# A minibinder against the helical face of a Paenibacillus alkylhydroperoxidase family enzyme

A methionine, with its long, pliable, nonpolar side chain, lay at the heart of this site, on a largely helical surface bordered by charged residues. The target was a CxxC-containing alkylhydroperoxidase family enzyme from Paenibacillus, and the binder was an 80-residue miniprotein.

Target sequence: MPIISFSTHGETPFQRLLGHQPSVMQHWNSLGDVLAGDSLLSARLKEEVRRTLAQRNGCMYCRAKGQPDPKPEEAAISMATGLAELFLQTGGNVDSAVFPVLREHFSDAQLSELCAWICFTIASQWFGAALRLEPEKDIPTP

Starting binder: SDEYEEEMKKLFKAAIKNGLFVSRKQQKELMQLFRPYLIEKFGFEFPDDNDDGFVTDEDVDKLLKNPEFQKFVKEVKEEQ

Structure prediction before any mutation:
Amino acid sequence: MPIISFSTHGETPFQRLLGHQPSVMQHWNSLGDVLAGDSLLSARLKEEVRRTLAQRNGCMYCRAKGQPDPKPEEAAISMATGLAELFLQTGGNVDSAVFPVLREHFSDAQLSELCAWICFTIASQWFGAALRLEPEKDIPTP
Amino acid sequence: SDEYEEEMKKLFKAAIKNGLFVSRKQQKELMQLFRPYLIEKFGFEFPDDNDDGFVTDEDVDKLLKNPEFQKFVKEVKEEQ
């Protein structure tokens, strides 16, 4: 049981926790859809970032949505997930020396999108963790 | 893949050449950024009893003492 009750608004358990304020839930979900989709950074790269963060943020609901690739095959994905881990390790106070390395692979616009996605994802996962949101129980019909 | 390894090697070499791997803070952060590459290339495991994945001072010390890593850094600096 999460720490607070589920609201009647939202299609997922996460949304129902947020849906005590329906407008907040709606805009949070809309922003998440925009950030998660294919844009300057691929949706695949951003999903690897989400999965990497979910291993560390204590949100069991979020972690249950999939595990990160243990052996990345693309430098861009490796750099992006590494930056995400640094956000968690430093509380967002990443050494400015790291960004010259990232700029060899990412434009300013891509770094802006990447950092926004990392921050949004951390916020979502901390919300689920703090309220002790559990994995969805999927009871398939035999 | 060979493409992944070559790109990661190029990026890490550039970081060393540009003086971004000098302070302990820089070393920890760059090791974290390059962790999958460094594990595969230098063939050693970081201690992680809690599976948290964060690079520790011990991890940095192990890498810096690794003979193949020392040779790699020396070669990078001599390419100039």

The methionine, target Met79, met binder Met8 from the first helix and Leu33 and Phe34 from the second. A later binder loop reached target Arg56, Leu88 and Gln89. All structures and binding changes here were computed by structure prediction, and none was measured. Each step altered the parent, meaning the best design up to that point.

## 1. p.Gln32Glu

With p.Gln32Glu, the binder ended up binding far worse in the prediction. In the parent's second helix, Gln32 hydrogen-bonded to target Glu85 and lay against Glu85 and Leu86. The variant could not be placed reliably. Glutamate probably replaced a hydrogen-bond donor with a negative charge facing another carboxylate.

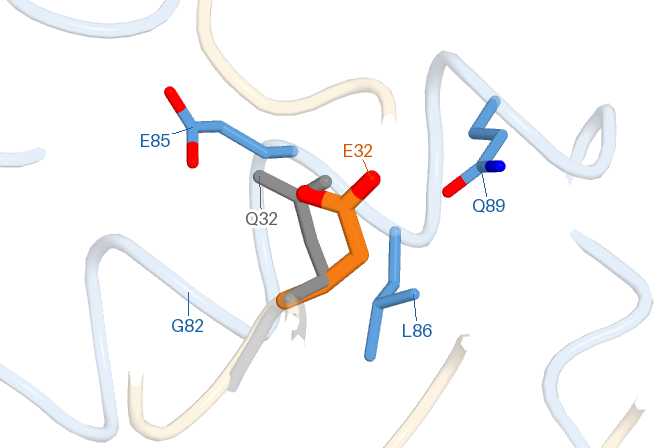
The p.Gln32Glu variant laid onto the parent's pose near target Glu85, Leu86 and Gln89, with the old side chain gray, the new one orange and target residues blue. Dashes in these pictures mark polar contacts in a single prediction; the description keeps to bonds found in a majority of the models.

## 2. p.Phe34Met

With p.Phe34Met installed, the model gave an equivalent binder. Phe34, in the second helix, had rested on target Met79 and Val101, whereas the methionine found no lasting partner. Binder Leu33 also lost Val101. The ring therefore seemed dispensable, but the parent was kept.

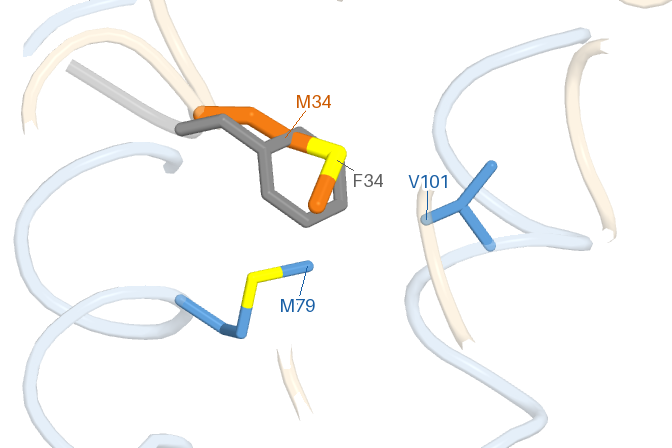
The p.Phe34Met change beside target Met79 and Val101.

## 3. p.Phe54Gly

The p.Phe54Gly change rendered the binder less potent by prediction. From its loop, Phe54 had covered target Arg56, Leu88 and Gln89; glycine only grazed Gln89. Removing the ring probably left that patch exposed and may also have loosened the loop.

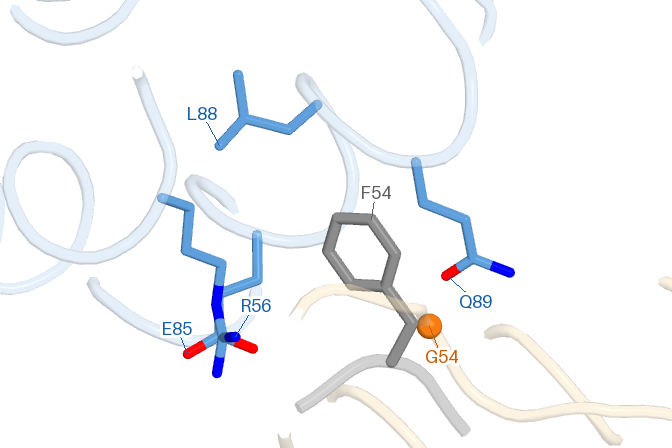
The p.Phe54Gly change near target Arg56, Leu88 and Gln89.

## 4. p.Gly53Gln

The p.Gly53Gln variant was computed to be about as good a binder as the parent. This loop position merely brushed target Arg56, as either glycine or glutamine. The added side chain apparently found little to do, and it was not retained.

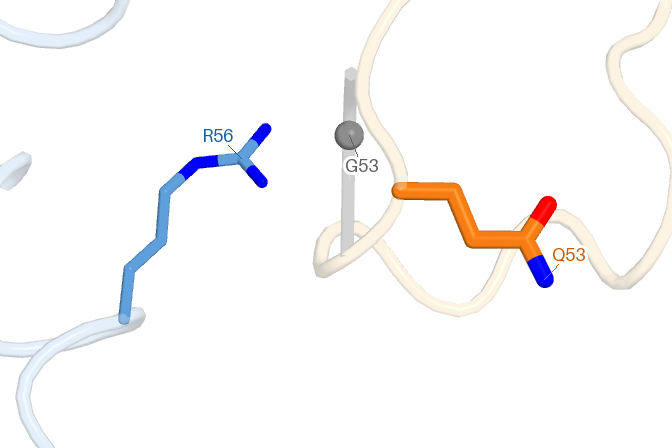
The p.Gly53Gln change beside target Arg56.

## 5. p.Glu7Gln

When p.Glu7Gln was modeled, the complex was severely destabilized. Glu7, in the first helix, had lain against target Ala75 and His105, and the variant had no dependable binding arrangement. Since glutamine preserves size while removing charge, the carboxylate may have mattered, perhaps as a partner for the histidine. The parent's contacts alone did not explain so large a loss.

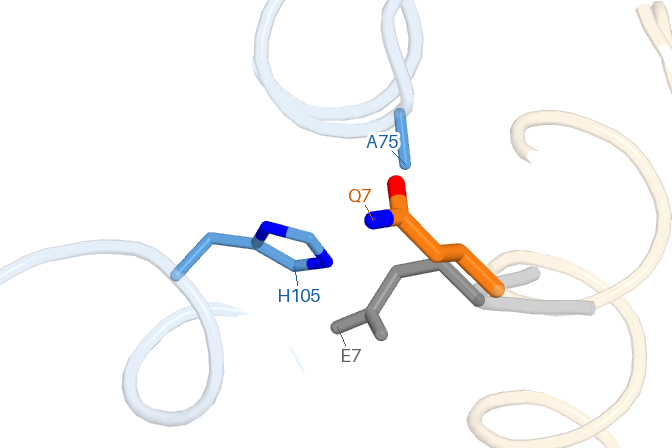
The p.Glu7Gln change near target Ala75 and His105.

## 6. p.Asp51Trp

For p.Asp51Trp, predicted binding stayed about where it was. Asp51, in the loop, had scarcely reached target Arg56. Tryptophan settled against that arginine and formed a backbone hydrogen bond with it. Aromatic rings often pair well with arginine, but these new contacts brought no evident advantage, and Asp51 remained.

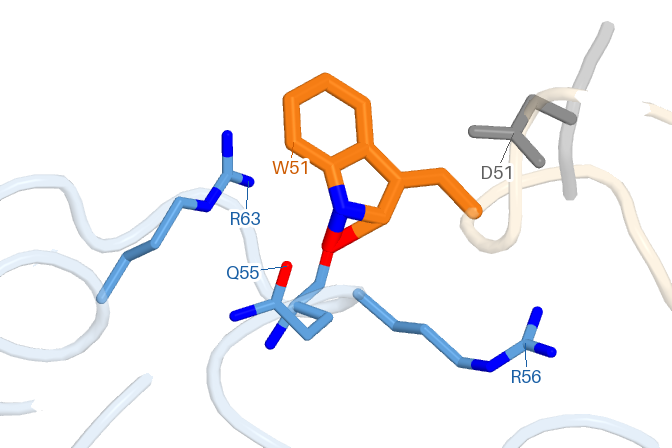
The p.Asp51Trp change near target Gln55, Arg56 and Arg63, with the old binder laid onto the new pose.

## 7. p.Phe54Pro

As for p.Phe54Pro, the modeled binder ended up binding worse. Proline kept contact with target Gln89 but gave up Arg56 and Leu88. New contacts from binder Gln32 to Gln89 and from binder Asp52 to Arg56 did not compensate. Flexible glycine and rigid proline had both fallen short, suggesting that the reach of the phenylalanine mattered more than loop stiffness.

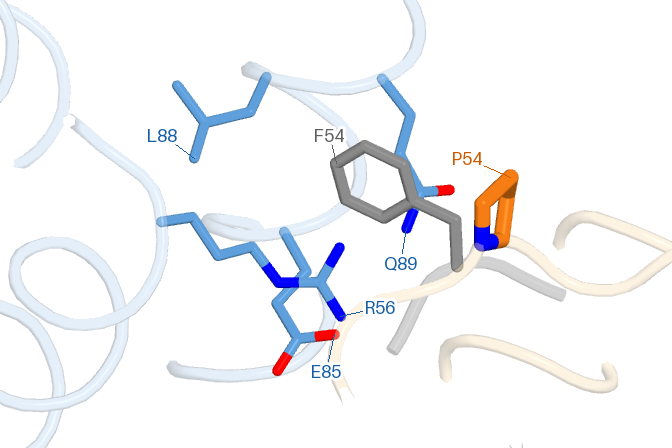
The p.Phe54Pro change near target Arg56, Leu88 and Gln89.

## 8. p.Glu40Gln

With p.Glu40Gln installed, the design proved a superior binder in the model and became the parent. Neither side chain at this second-helix position made persistent contact with the target, so the contacts offered no explanation. One possibility was that shedding a negative charge eased long-range repulsion from the target's acidic residues.

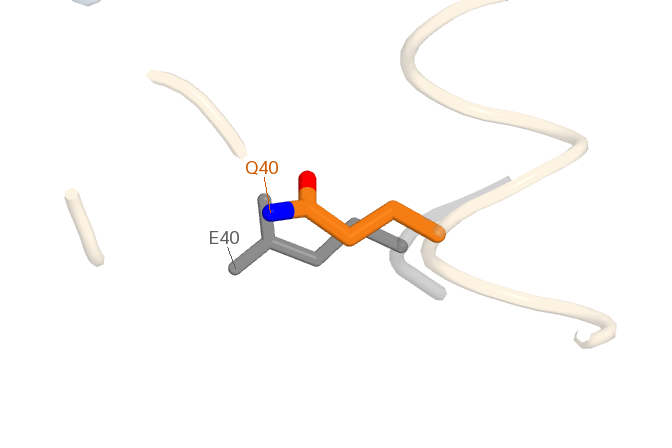
The p.Glu40Gln change, with no target residue near enough to be drawn.

## 9. p.Leu33Arg

The p.Leu33Arg change rendered the binder far less potent in the calculation. Leu33 had fitted against target Met79, Gly82 and Val101, where the glycine left room for a side chain to approach the target helix closely. The arginine variant yielded no trustworthy complex. A long, charged group was probably both cramped and poorly solvated in this nonpolar hollow.

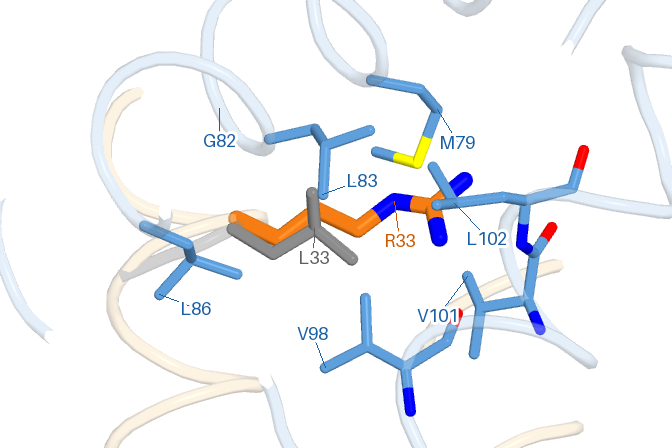
The p.Leu33Arg variant laid onto the parent's pose near target Met79, Gly82, Leu86 and Val101.

## 10. p.Ala14Leu

The p.Ala14Leu variant was predicted to be a better binder than the parent, and replaced it. Ala14, in the first helix, had made no regular contact, whereas leucine reached target Val101 and Glu104, plausibly extending the buried nonpolar surface.

Elsewhere, binder Leu11 gained Val101 as Phe34 lost it. Binder Ser1 and Gln26 gained hydrogen bonds to target Glu73 and Asp95, respectively, while the backbone bond from binder Asp52 to Arg56 disappeared.

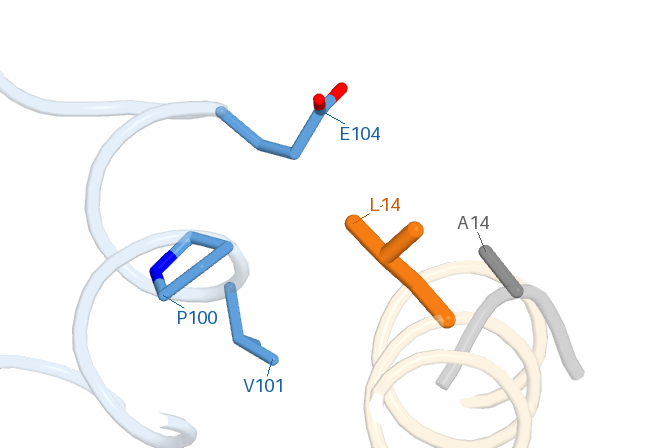
The p.Ala14Leu change beside target Pro100, Val101 and Glu104.

## 11. p.Glu29Arg

When p.Glu29Arg was modeled, the complex was greatly destabilized. Glu29, in the second helix, had touched target Leu86, Thr90 and Asp95 and hydrogen-bonded to the Asp95 backbone. No credible pose emerged with arginine. Although a positive charge might seem suited to a nearby aspartate, the glutamate was probably accepting a bond from a backbone amide, which an arginine side chain cannot do.

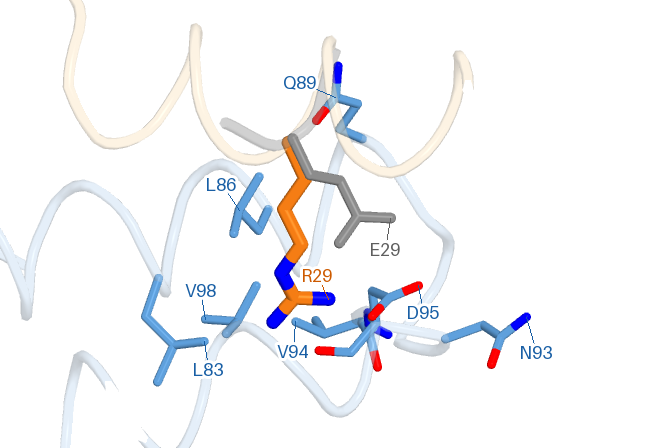
The p.Glu29Arg variant laid onto the parent's pose near target Leu86, Asn93, Val94 and Asp95.

## 12. p.Leu14Ser

With p.Leu14Ser, computed binding got worse. Serine hydrogen-bonded to target Glu104 but gave up the leucine's packing against Val101 and Glu104. Binder Leu11 also lost Val101, and Ser1 lost its bonds to target Glu73. An exposed hydrogen bond, competing with water, was apparently a poor exchange for nonpolar burial.

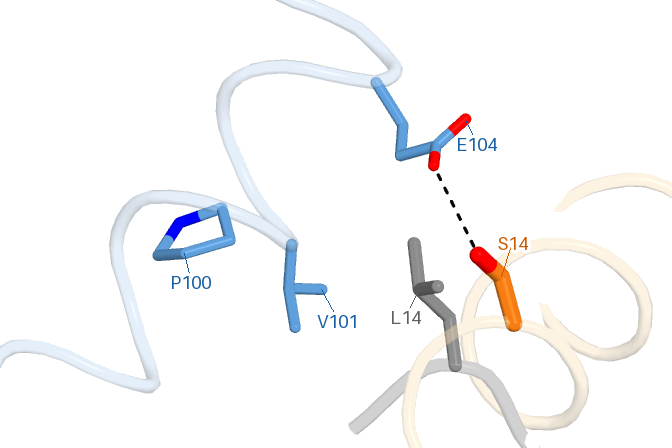
The p.Leu14Ser change beside target Pro100, Val101 and Glu104.

## 13. p.Leu14Phe

For p.Leu14Phe, the binder ended up binding about as well as before, according to the model. Phenylalanine preserved the contacts with target Val101 and Glu104 and added Pro100. Taken with alanine and serine, this suggested that the position needed enough nonpolar bulk to reach Val101, with little return for more. Leu14 stayed.

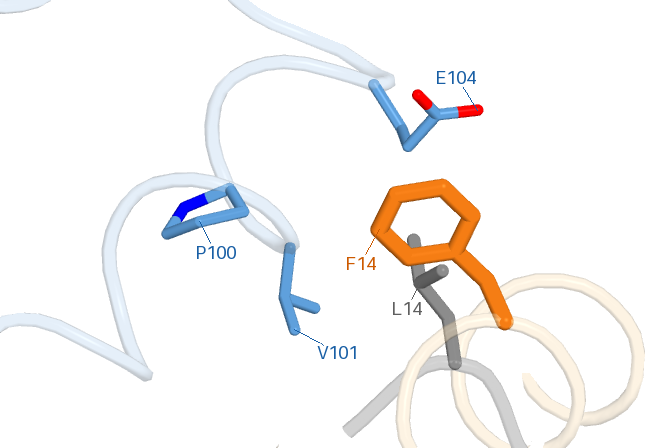
The p.Leu14Phe change beside target Pro100, Val101 and Glu104.

## 14. p.Leu33Ile

With p.Leu33Ile installed, the prediction was for an equivalent binder. In this parent, Leu33 contacted target Met79, Gly82 and Leu86; isoleucine kept them all and added Val98. The hollow seemed to accept either branching pattern in a compact nonpolar side chain, and leucine was retained.

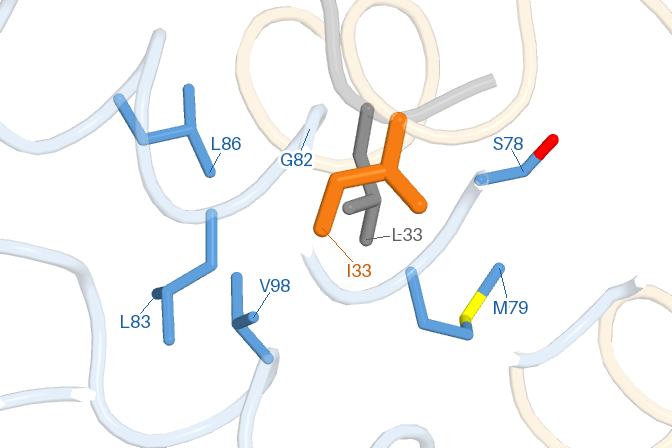
The p.Leu33Ile change near target Met79, Gly82, Leu86 and Val98.

## 15. p.Gln32Thr

The p.Gln32Thr change rendered the binder more potent by prediction and was carried forward. Gln32 had hydrogen-bonded to target Glu85 while lying against Glu85, Leu86 and Gln89. Threonine still nestled against Glu85 and Leu86 but directed its hydrogen bond to Gln89.

A shorter neutral side chain may have fitted more snugly while avoiding the repulsion inferred for glutamate. The gain came even though binder Phe54 lost Arg56 and binder Glu29 drew near the like charge of Asp95.

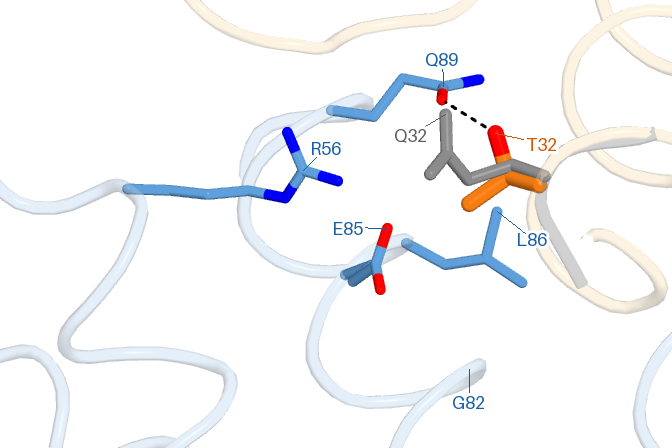
The p.Gln32Thr change near target Glu85, Leu86 and Gln89.

## 16. p.Glu3Lys

The p.Glu3Lys variant was, in the model, about as good a binder as the parent. Neither residue, early in the first helix, engaged the target consistently. The like-charge approach of binder Glu29 to target Asp95 vanished without evident benefit, and the change was not kept. Making the binder less negative was thus no general route to improvement.

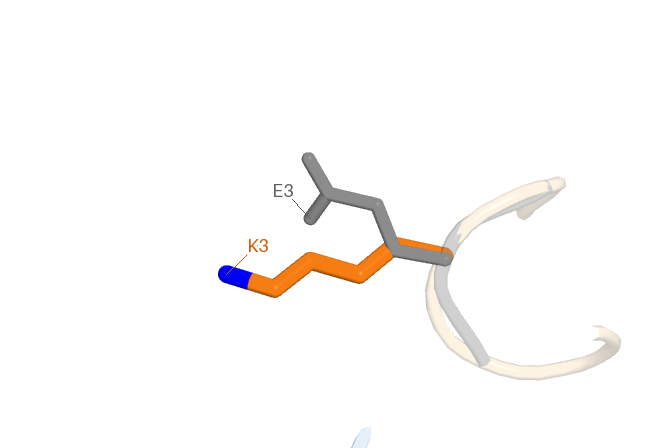
The p.Glu3Lys change, with no target residue near enough to be drawn.

## The resulting design

The best design came from step 15 and carried p.Ala14Leu, p.Gln32Thr and p.Glu40Gln. It was predicted to bind far better than the starting design, with a confidently modeled interface.

Final binder: SDEYEEEMKKLFKLAIKNGLFVSRKQQKELMTLFRPYLIQKFGFEFPDDNDDGFVTDEDVDKLLKNPEFQKFVKEVKEEQ

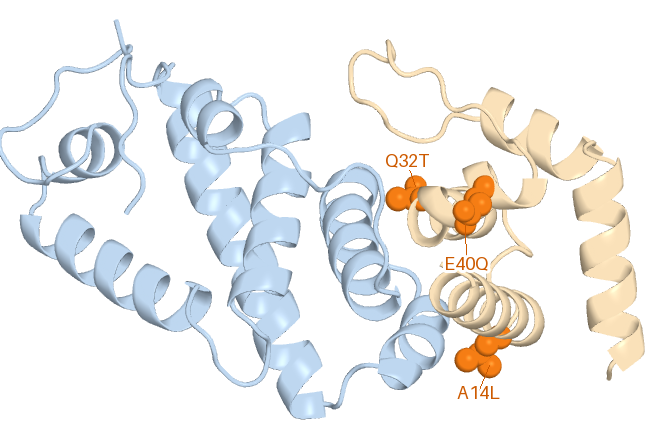
The whole final complex, with the target pale blue, the binder pale orange and the side chains that differ from the start as orange spheres.

## What the predictions favored

The predictions favored a nonpolar center: leucine or isoleucine at binder position 33, against target Met79, Gly82 and Leu86, and leucine or phenylalanine at 14, over target Val101. Binder Phe54, covering target Leu88 and Gln89, outperformed both smaller replacements. Binder Tyr4, Met8 and Leu11 also lined the interface, but were never varied.

Around that center, the models preferred glutamate at binder position 7 beside target His105, glutamate at 29 against the target Asp95 backbone, and neutral threonine at 32 between target Glu85, Leu86 and Gln89. Glutamine at 40 helped for reasons the contacts did not reveal, while the changes at 3, 34, 51 and 53 made little difference.

The most damaging choices in the predictions were arginine at 29 or 33, a negative charge at 32 and loss of the charge at 7. Small side chains at 14 and 54 were also disfavored.